Biochemist: What are we starting from? The target is a PilZ domain-containing protein from Acetobacter, possibly just one domain of it: MEAVALMRTRYDRPRNNQTDSLLQFDSVQPSYEHSHEGMRVRRLRGFDSRTGHFPARIGDQCRLAFSAGGVALSARGATLQDVVRVVYLVKDASKLSSCGSFASDALGANRPATTVLVVEKFDRPEIEIELELIARIPEHALSA

The binder is a 112-residue nanobody, numbered sequentially rather than by an antibody scheme: EVQLVESGGGLVQAGGSLRLSCVASGIDVEDANLAWYRQPPGNERDWVATIMQWLTVYADSVKGRFTVSRDNAKNTLYLQMNSLEPEDTATYYCWDDDNKIWGQGTLVTVSS

Here is the predicted structure of the unmutated complex.
Amino acid sequence: MEAVALMRTRYDRPRNNQTDSLLQFDSVQPSYEHSHEGMRVRRLRGFDSRTGHFPARIGDQCRLAFSAGGVALSARGATLQDVVRVVYLVKDASKLSSCGSFASDALGANRPATTVLVVEKFDRPEIEIELELIARIPEHALSA
Amino acid sequence: EVQLVESGGGLVQAGGSLRLSCVASGIDVEDANLAWYRQPPGNERDWVATIMQWLTVYADSVKGRFTVSRDNAKNTLYLQMNSLEPEDTATYYCWDDDNKIWGQGTLVTVSS
């Protein structure tokens, strides 16, 4: 059984707000590699990476947060098909139905476990949703 | 086009159970993002539960008592309501979030 590597979120492009935001996540240290879930990507938030602005609707934020998650996973040789758990952090769980189509599109045929955490507030009031993704590391990525 | 038709409402005594149905047309319930809401007399609609492809989530007030399920062959969404109390009295609505369509509602009255 192969251990899970540290979460990585940064790949070099000229300065990019979304990339910098991903580097602000509290990363899973190598000591967490013993988790059977693999790697964790945290603080995925759906904002326009060029402007830093959050769309008003939770569904649009959800779509962008999954996109950011896909980018972060690809940096480690993984994809959204390797995700085994999605954690949805939301202020209002009743709005999650607006995210269903975007989540299904992002995950395709993958059927990860789901956790929903209702939070009182985020550090910015315009944030409606934040994701955490737990993914297994594909074997080809470990052997590289 | 898309239609949602609720049924199964009625009078039930406190502590009893009731199952509501929402028959859909124009969409596949299997893939849809659907919810149950309820409107108590003289109040706004309150969210009850949501079901999506891999997520079912409930309002705190109904957790453990209500269960949402689907019958894909009948293209029907269900709400199983157990341990009913008078505060559950409301008109119950099915909601399709993708198409922004409400059903017509079905009245549930829970007597003490």

Structural biologist: All the structures and effects here are computed from models of the interface, not measured. The nanobody sits along a serine-rich helical stretch of the target. Its framework W47 rests against target A93 and S94, and N33 in CDR1 against G100. From CDR2, T50 meets S97, M52 covers L96, S97 and G100, Q53 hydrogen-bonds to S104, W54 lies against R111, and L55 reaches V116 on a strand. In CDR3, D97 hydrogen-bonds to target S97 and S98, and D98 to S101.

Biochemist: How would you describe the impact of N33Q+T50V on binding?

Structural biologist: Negative, most likely. Binder N33 and T50 sit against target G100 and S97, but the variant has no reliable placement. Glutamine adds length and valine swaps a hydroxyl for a methyl, so either could fit the helix poorly.

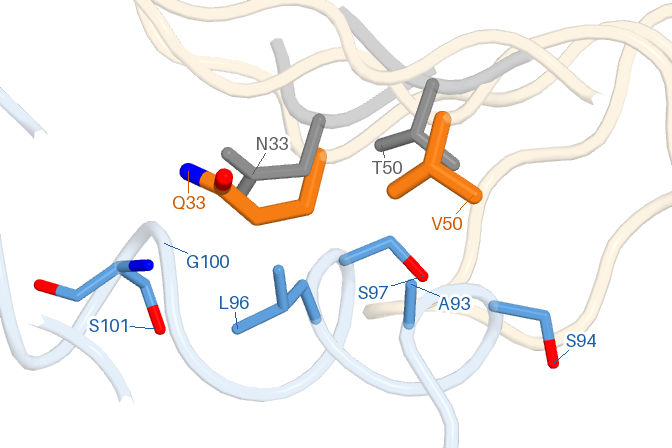
N33Q+T50V near target S97, G100 and S101, with old side chains gray, new ones orange and target residues blue. Throughout, dashed lines are the polar contacts of just the one model drawn; the text counts only contacts that most of the models share.

Biochemist: Would L55V+D98F hurt how this binder sticks to the target?

Structural biologist: Yes, it's predicted to hurt, and the docking becomes uncertain. Valine may be too short to reach target V116 as leucine does, while phenylalanine cannot replace the hydrogen bond from binder D98 to S101. Their effects can't be separated.

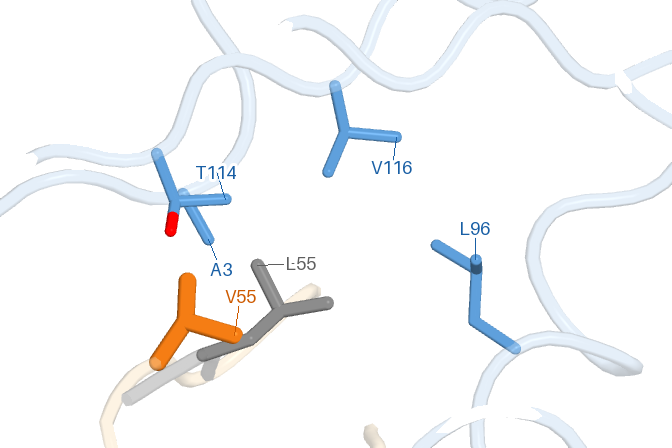
L55V beside target L96, T114 and V116.

Biochemist: Is binding preserved in the D98I variant?

Structural biologist: No, it's predicted to be reduced, with no dependable pose. The binder's aspartate accepts a hydrogen bond from target S101, which an isoleucine side chain cannot do. I infer that this spot favors a polar partner.

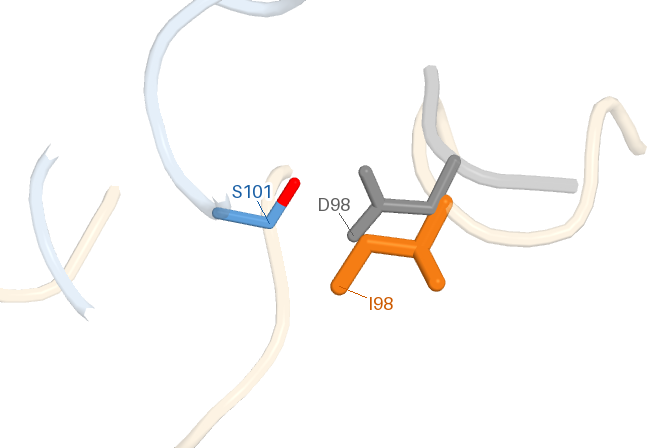
D98I beside target S101.

Biochemist: What impact does L55R have?

Structural biologist: A negative one, most likely. Binder L55 makes a nonpolar contact with target V116, and with arginine the model can't settle on an arrangement. A charge is probably costly against that greasy surface.

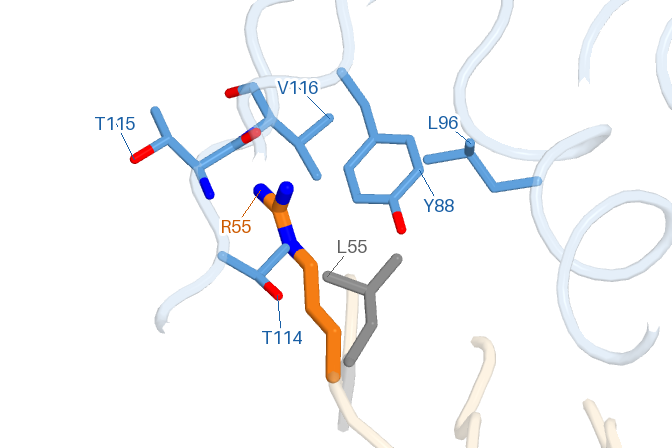
L55R, laid onto the earlier design's pose, near target Y88, L96, T114 and V116.

Biochemist: Would M52H hurt?

Structural biologist: Yes, the prediction is weaker binding, without a clear pose. The binder's flexible methionine fits across target L96, S97 and G100. Histidine's rigid, more polar ring may follow that helical surface less well.

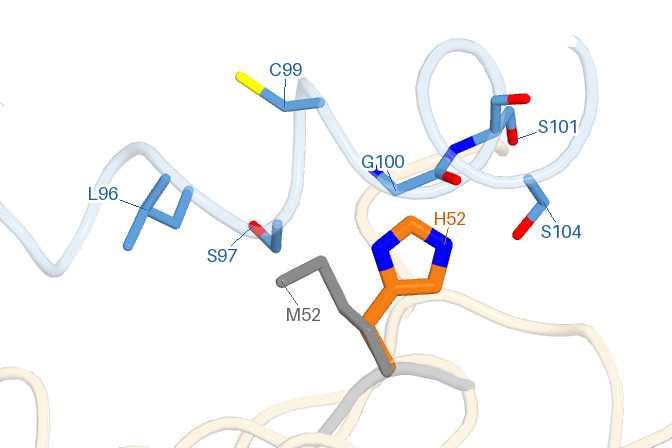
M52H, laid onto the earlier design's pose, near target L96, S97 and G100.

Biochemist: Is binding preserved with L55Q+D97T?

Structural biologist: No, it's expected to fall, and the placement is unreliable. Glutamine brings a polar amide where leucine meets target V116. Threonine lacks the carboxylate with which binder D97 engages S97 and S98, including the S98 backbone. Either could be responsible.

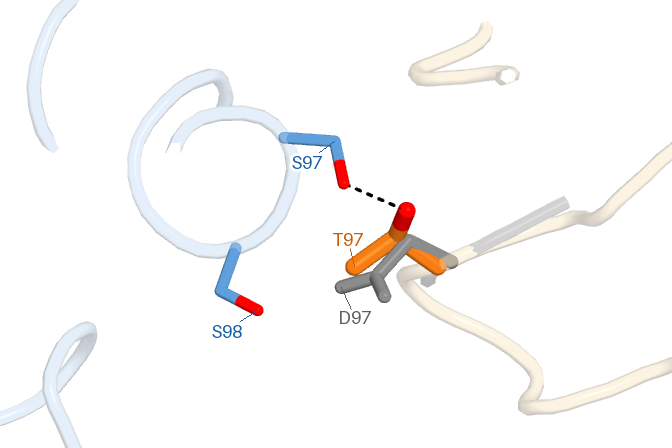
D97T beside target S97 and S98.

Biochemist: How would you describe the impact of N33D+V57I?

Structural biologist: Probably negative, with no trustworthy pose to inspect. Binder N33 lies against target G100, where aspartate would add a charge. V57, in CDR2, only grazes A93, and isoleucine adds bulk there. This pair alone can't tell us which matters.

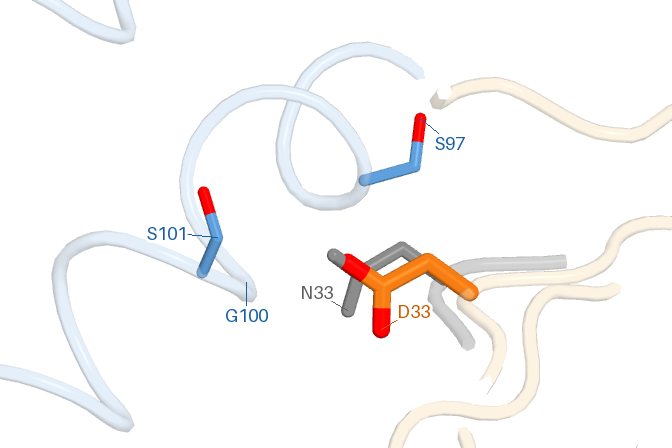
N33D near target S97, G100 and S101.

Biochemist: Would T50S hurt?

Structural biologist: No, it should help, actually. Binder T50 presses against target S97, whereas serine only brushes S94 and S97. Less contact doesn't explain the gain, though dropping the methyl may relieve crowding against the helix. This candidate becomes the running best.

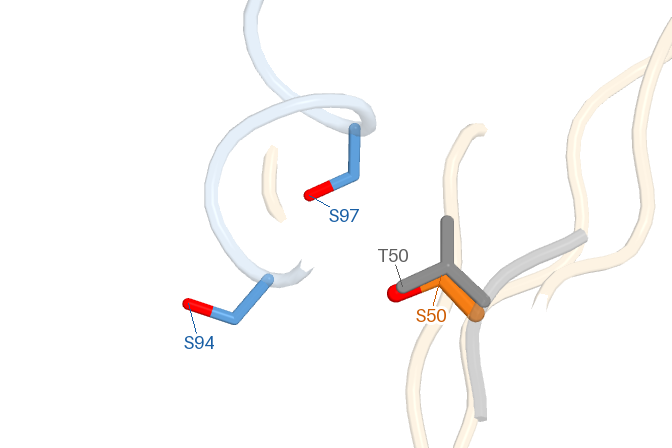
T50S beside target S94 and S97.

Biochemist: On that background, is binding preserved with N33D alone?

Structural biologist: No, it's predicted to drop sharply, and the pose becomes uncertain. In the running best, binder N33 touches target G100 and also hydrogen-bonds to S101. Aspartate is about the same size, so I suspect its charge, perhaps too near the binder's own D97 and D98, or its inability to donate a hydrogen bond.

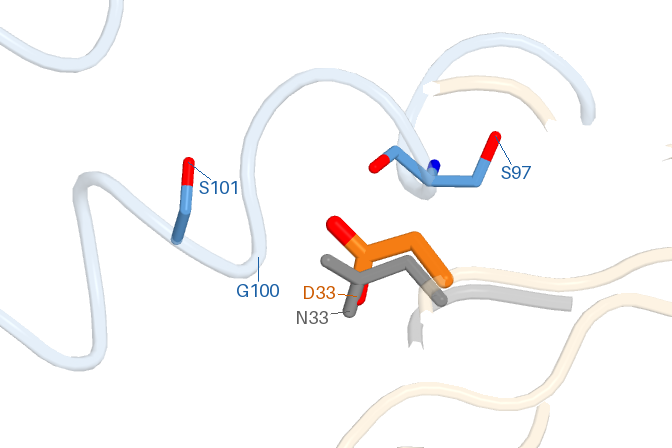
N33D with target S97, G100 and S101.

Biochemist: And the impact of D97L?

Structural biologist: Strongly negative, most likely. Binder D97 hydrogen-bonds to target S97 and S98, and with leucine no convincing complex emerges. Leucine is similarly branched but nonpolar, so it would presumably leave those serines without their partner.

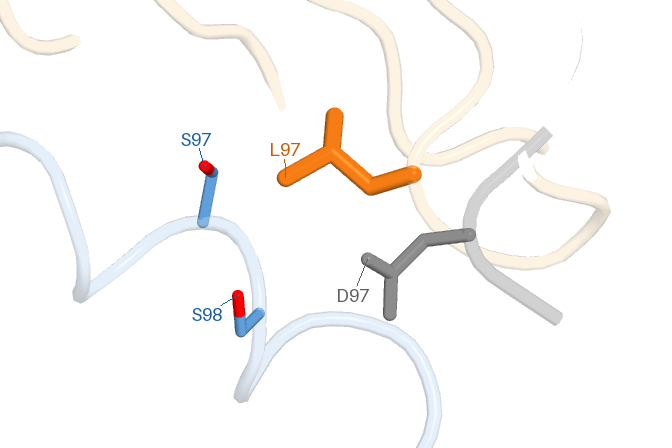
D97L beside target S97 and S98.

Biochemist: Would L55W hurt?

Structural biologist: No, it should help a great deal. Binder L55 touches target T114 and V116, while tryptophan lies against Y88, L96 and T114. Its broad ring seems suited to this largely hydrophobic patch where helix and strands meet. The pose shifts too: binder W54 leaves Y88, gains S104 and L107, and hydrogen-bonds to the P112 backbone, so the benefit may be shared between the two tryptophans. The running best now carries T50S+L55W.

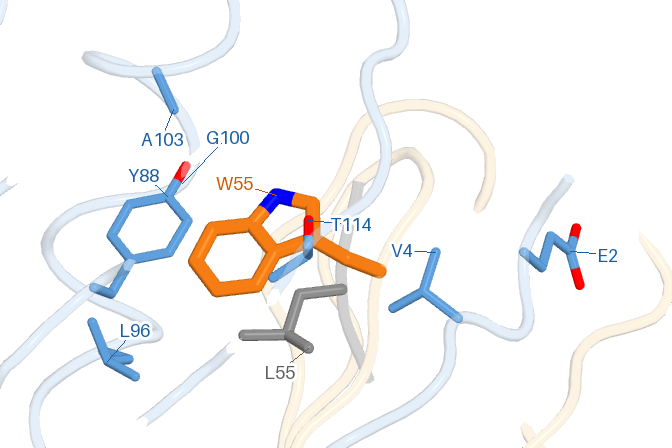
L55W among target Y88, L96 and T114.

Biochemist: Is binding preserved in the S50Q variant?

Structural biologist: No, it's predicted to be greatly reduced, with no secure placement. Binder S50 just skims target S97, and glutamine is much longer. Together with serine's advantage over threonine, that suggests there is little room here.

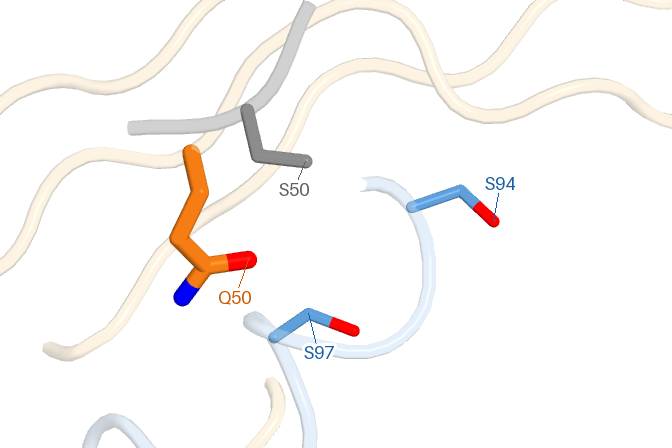
S50Q beside target S94 and S97.

Biochemist: How would you describe the impact of W54D+V57F?

Structural biologist: Very negative, most likely, and the docking is unresolved. Binder W54 nestles among target A103, S104, L107, R111 and P112, a surface that a small, charged aspartate could hardly cover. But V57 now rests against V116, where phenylalanine might be too bulky, so I can't blame just one substitution.

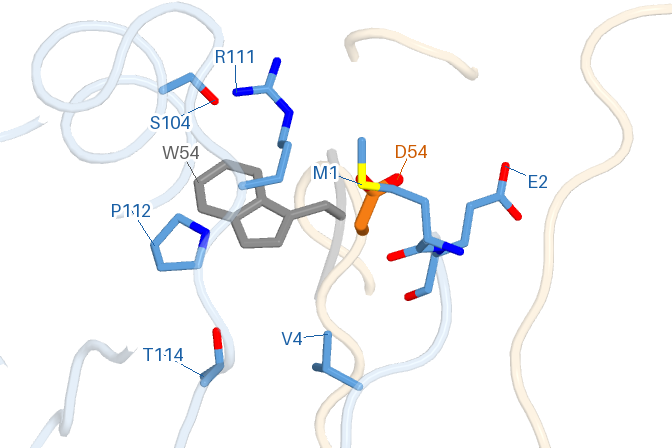
W54D, laid onto the earlier design's pose, near target S104, R111 and P112.

Biochemist: Would N33S+D97N hurt?

Structural biologist: Yes, it's predicted to hurt, although there is a pose, a shifted one. At binder position 33, serine trades the G100 contact and S101 hydrogen bond for contact with target S97 and a bond to its backbone. Asparagine at 97 still touches S97 but hydrogen-bonds to S98 instead. Binder D98 also loses its bond to S101. Leaving S101 without those partners may be the cost, though either substitution could cause it.

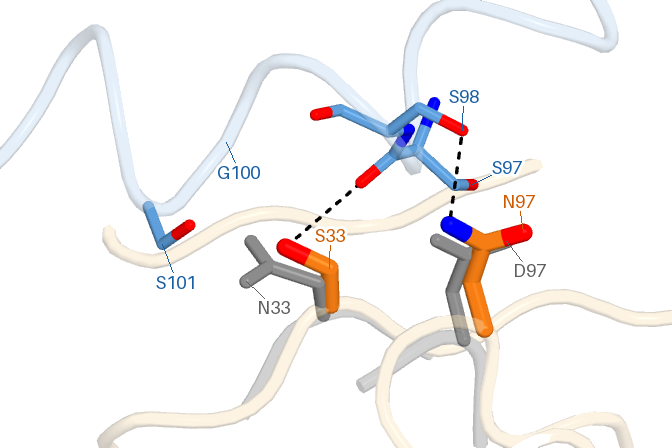
N33S+D97N near target S97, S98, G100 and S101.

Biochemist: Is binding preserved with W54Y+D97Y?

Structural biologist: No, the models predict a large loss and give no firm pose. Tyrosine keeps binder position 54 aromatic, but may not reproduce tryptophan's fit or its hydrogen bond to the target's P112 backbone. At 97, a bulky ring replaces the compact aspartate bonded to S97. Both are plausible causes.

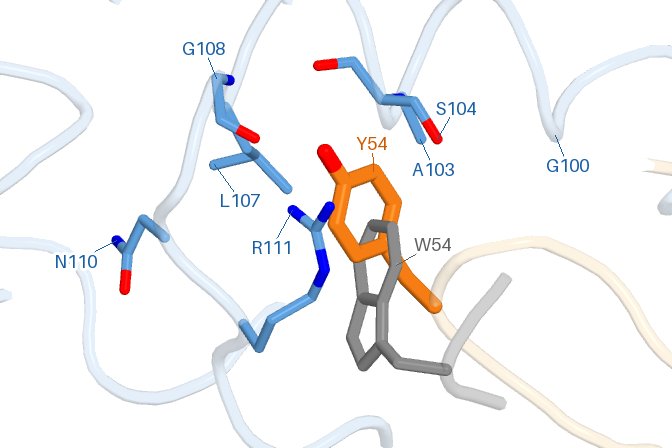
W54Y, laid onto the earlier design's pose, near target A103, S104, L107 and R111.

Biochemist: What impact does N33S+Y58K have?

Structural biologist: A positive one, most likely. Binder S33 rests against target S97, giving up asparagine's contacts with G100 and S101. In CDR2, Y58 has no consistent contact, while lysine lightly touches target V4 and L6. Binder W47 gains L6, I51 gains M1, and Q53 moves its hydrogen bond from S104 to S101, while M52 loses G100 and V57 loses V116. Closer engagement of the target's N-terminal loop may explain the gain, but neither substitution is isolated. Both join the running best.

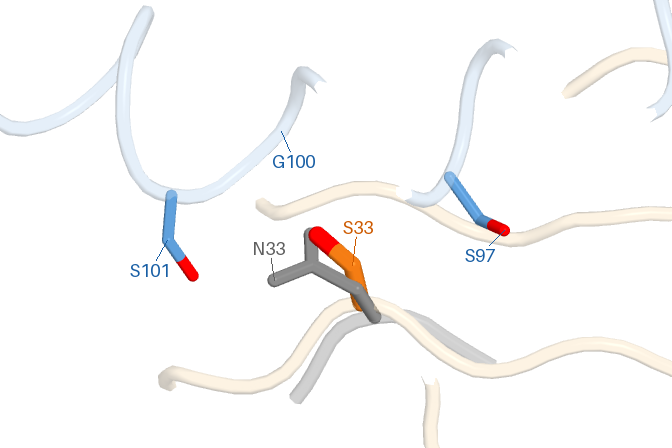
N33S near target S97, G100 and S101.

Biochemist: Which design comes out best overall?

Structural biologist: That one, carrying N33S+T50S+L55W+Y58K. Its modelled interface is confident, and it is predicted to bind far better than the starting design: EVQLVESGGGLVQAGGSLRLSCVASGIDVEDASLAWYRQPPGNERDWVASIMQWWTVKADSVKGRFTVSRDNAKNTLYLQMNSLEPEDTATYYCWDDDNKIWGQGTLVTVSS

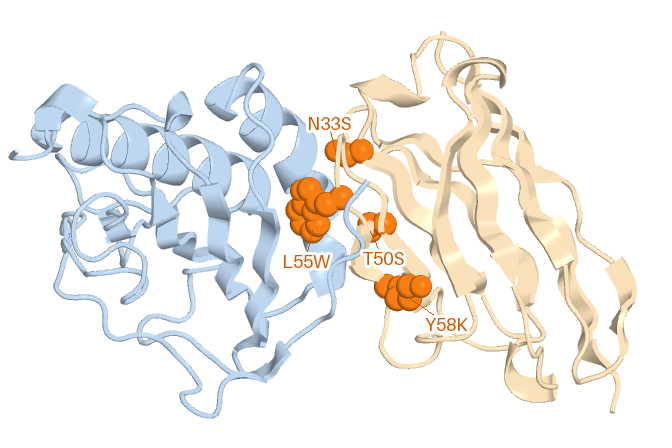
The whole final complex, with the target pale blue, the binder pale orange and side chains that differ from the start as orange spheres.

Biochemist: So what does this target want from a binder?

Structural biologist: The predictions favor large aromatics at the center of CDR2. Binder W55 covers target Y88, L96, T114 and V116, along with E2 and V4, and W54 sits among A103, S104, L107, R111 and P112. The backbones of W54 and T56 hydrogen-bond to the target's N-terminal loop, while W47, I51 and V57 add nonpolar contacts there.

Along the helix, they favor flexible, nonpolar M52 over L96 and S97, a small serine at 50, and polar partners for the serines: D97 for S98, and Q53 and D98 for S101. S33 and K58 are supported only as a pair. The predictions argue against arginine at 55, histidine at 52, aspartate at 33, a long side chain at 50, and hydrophobic replacements for either D97 or D98.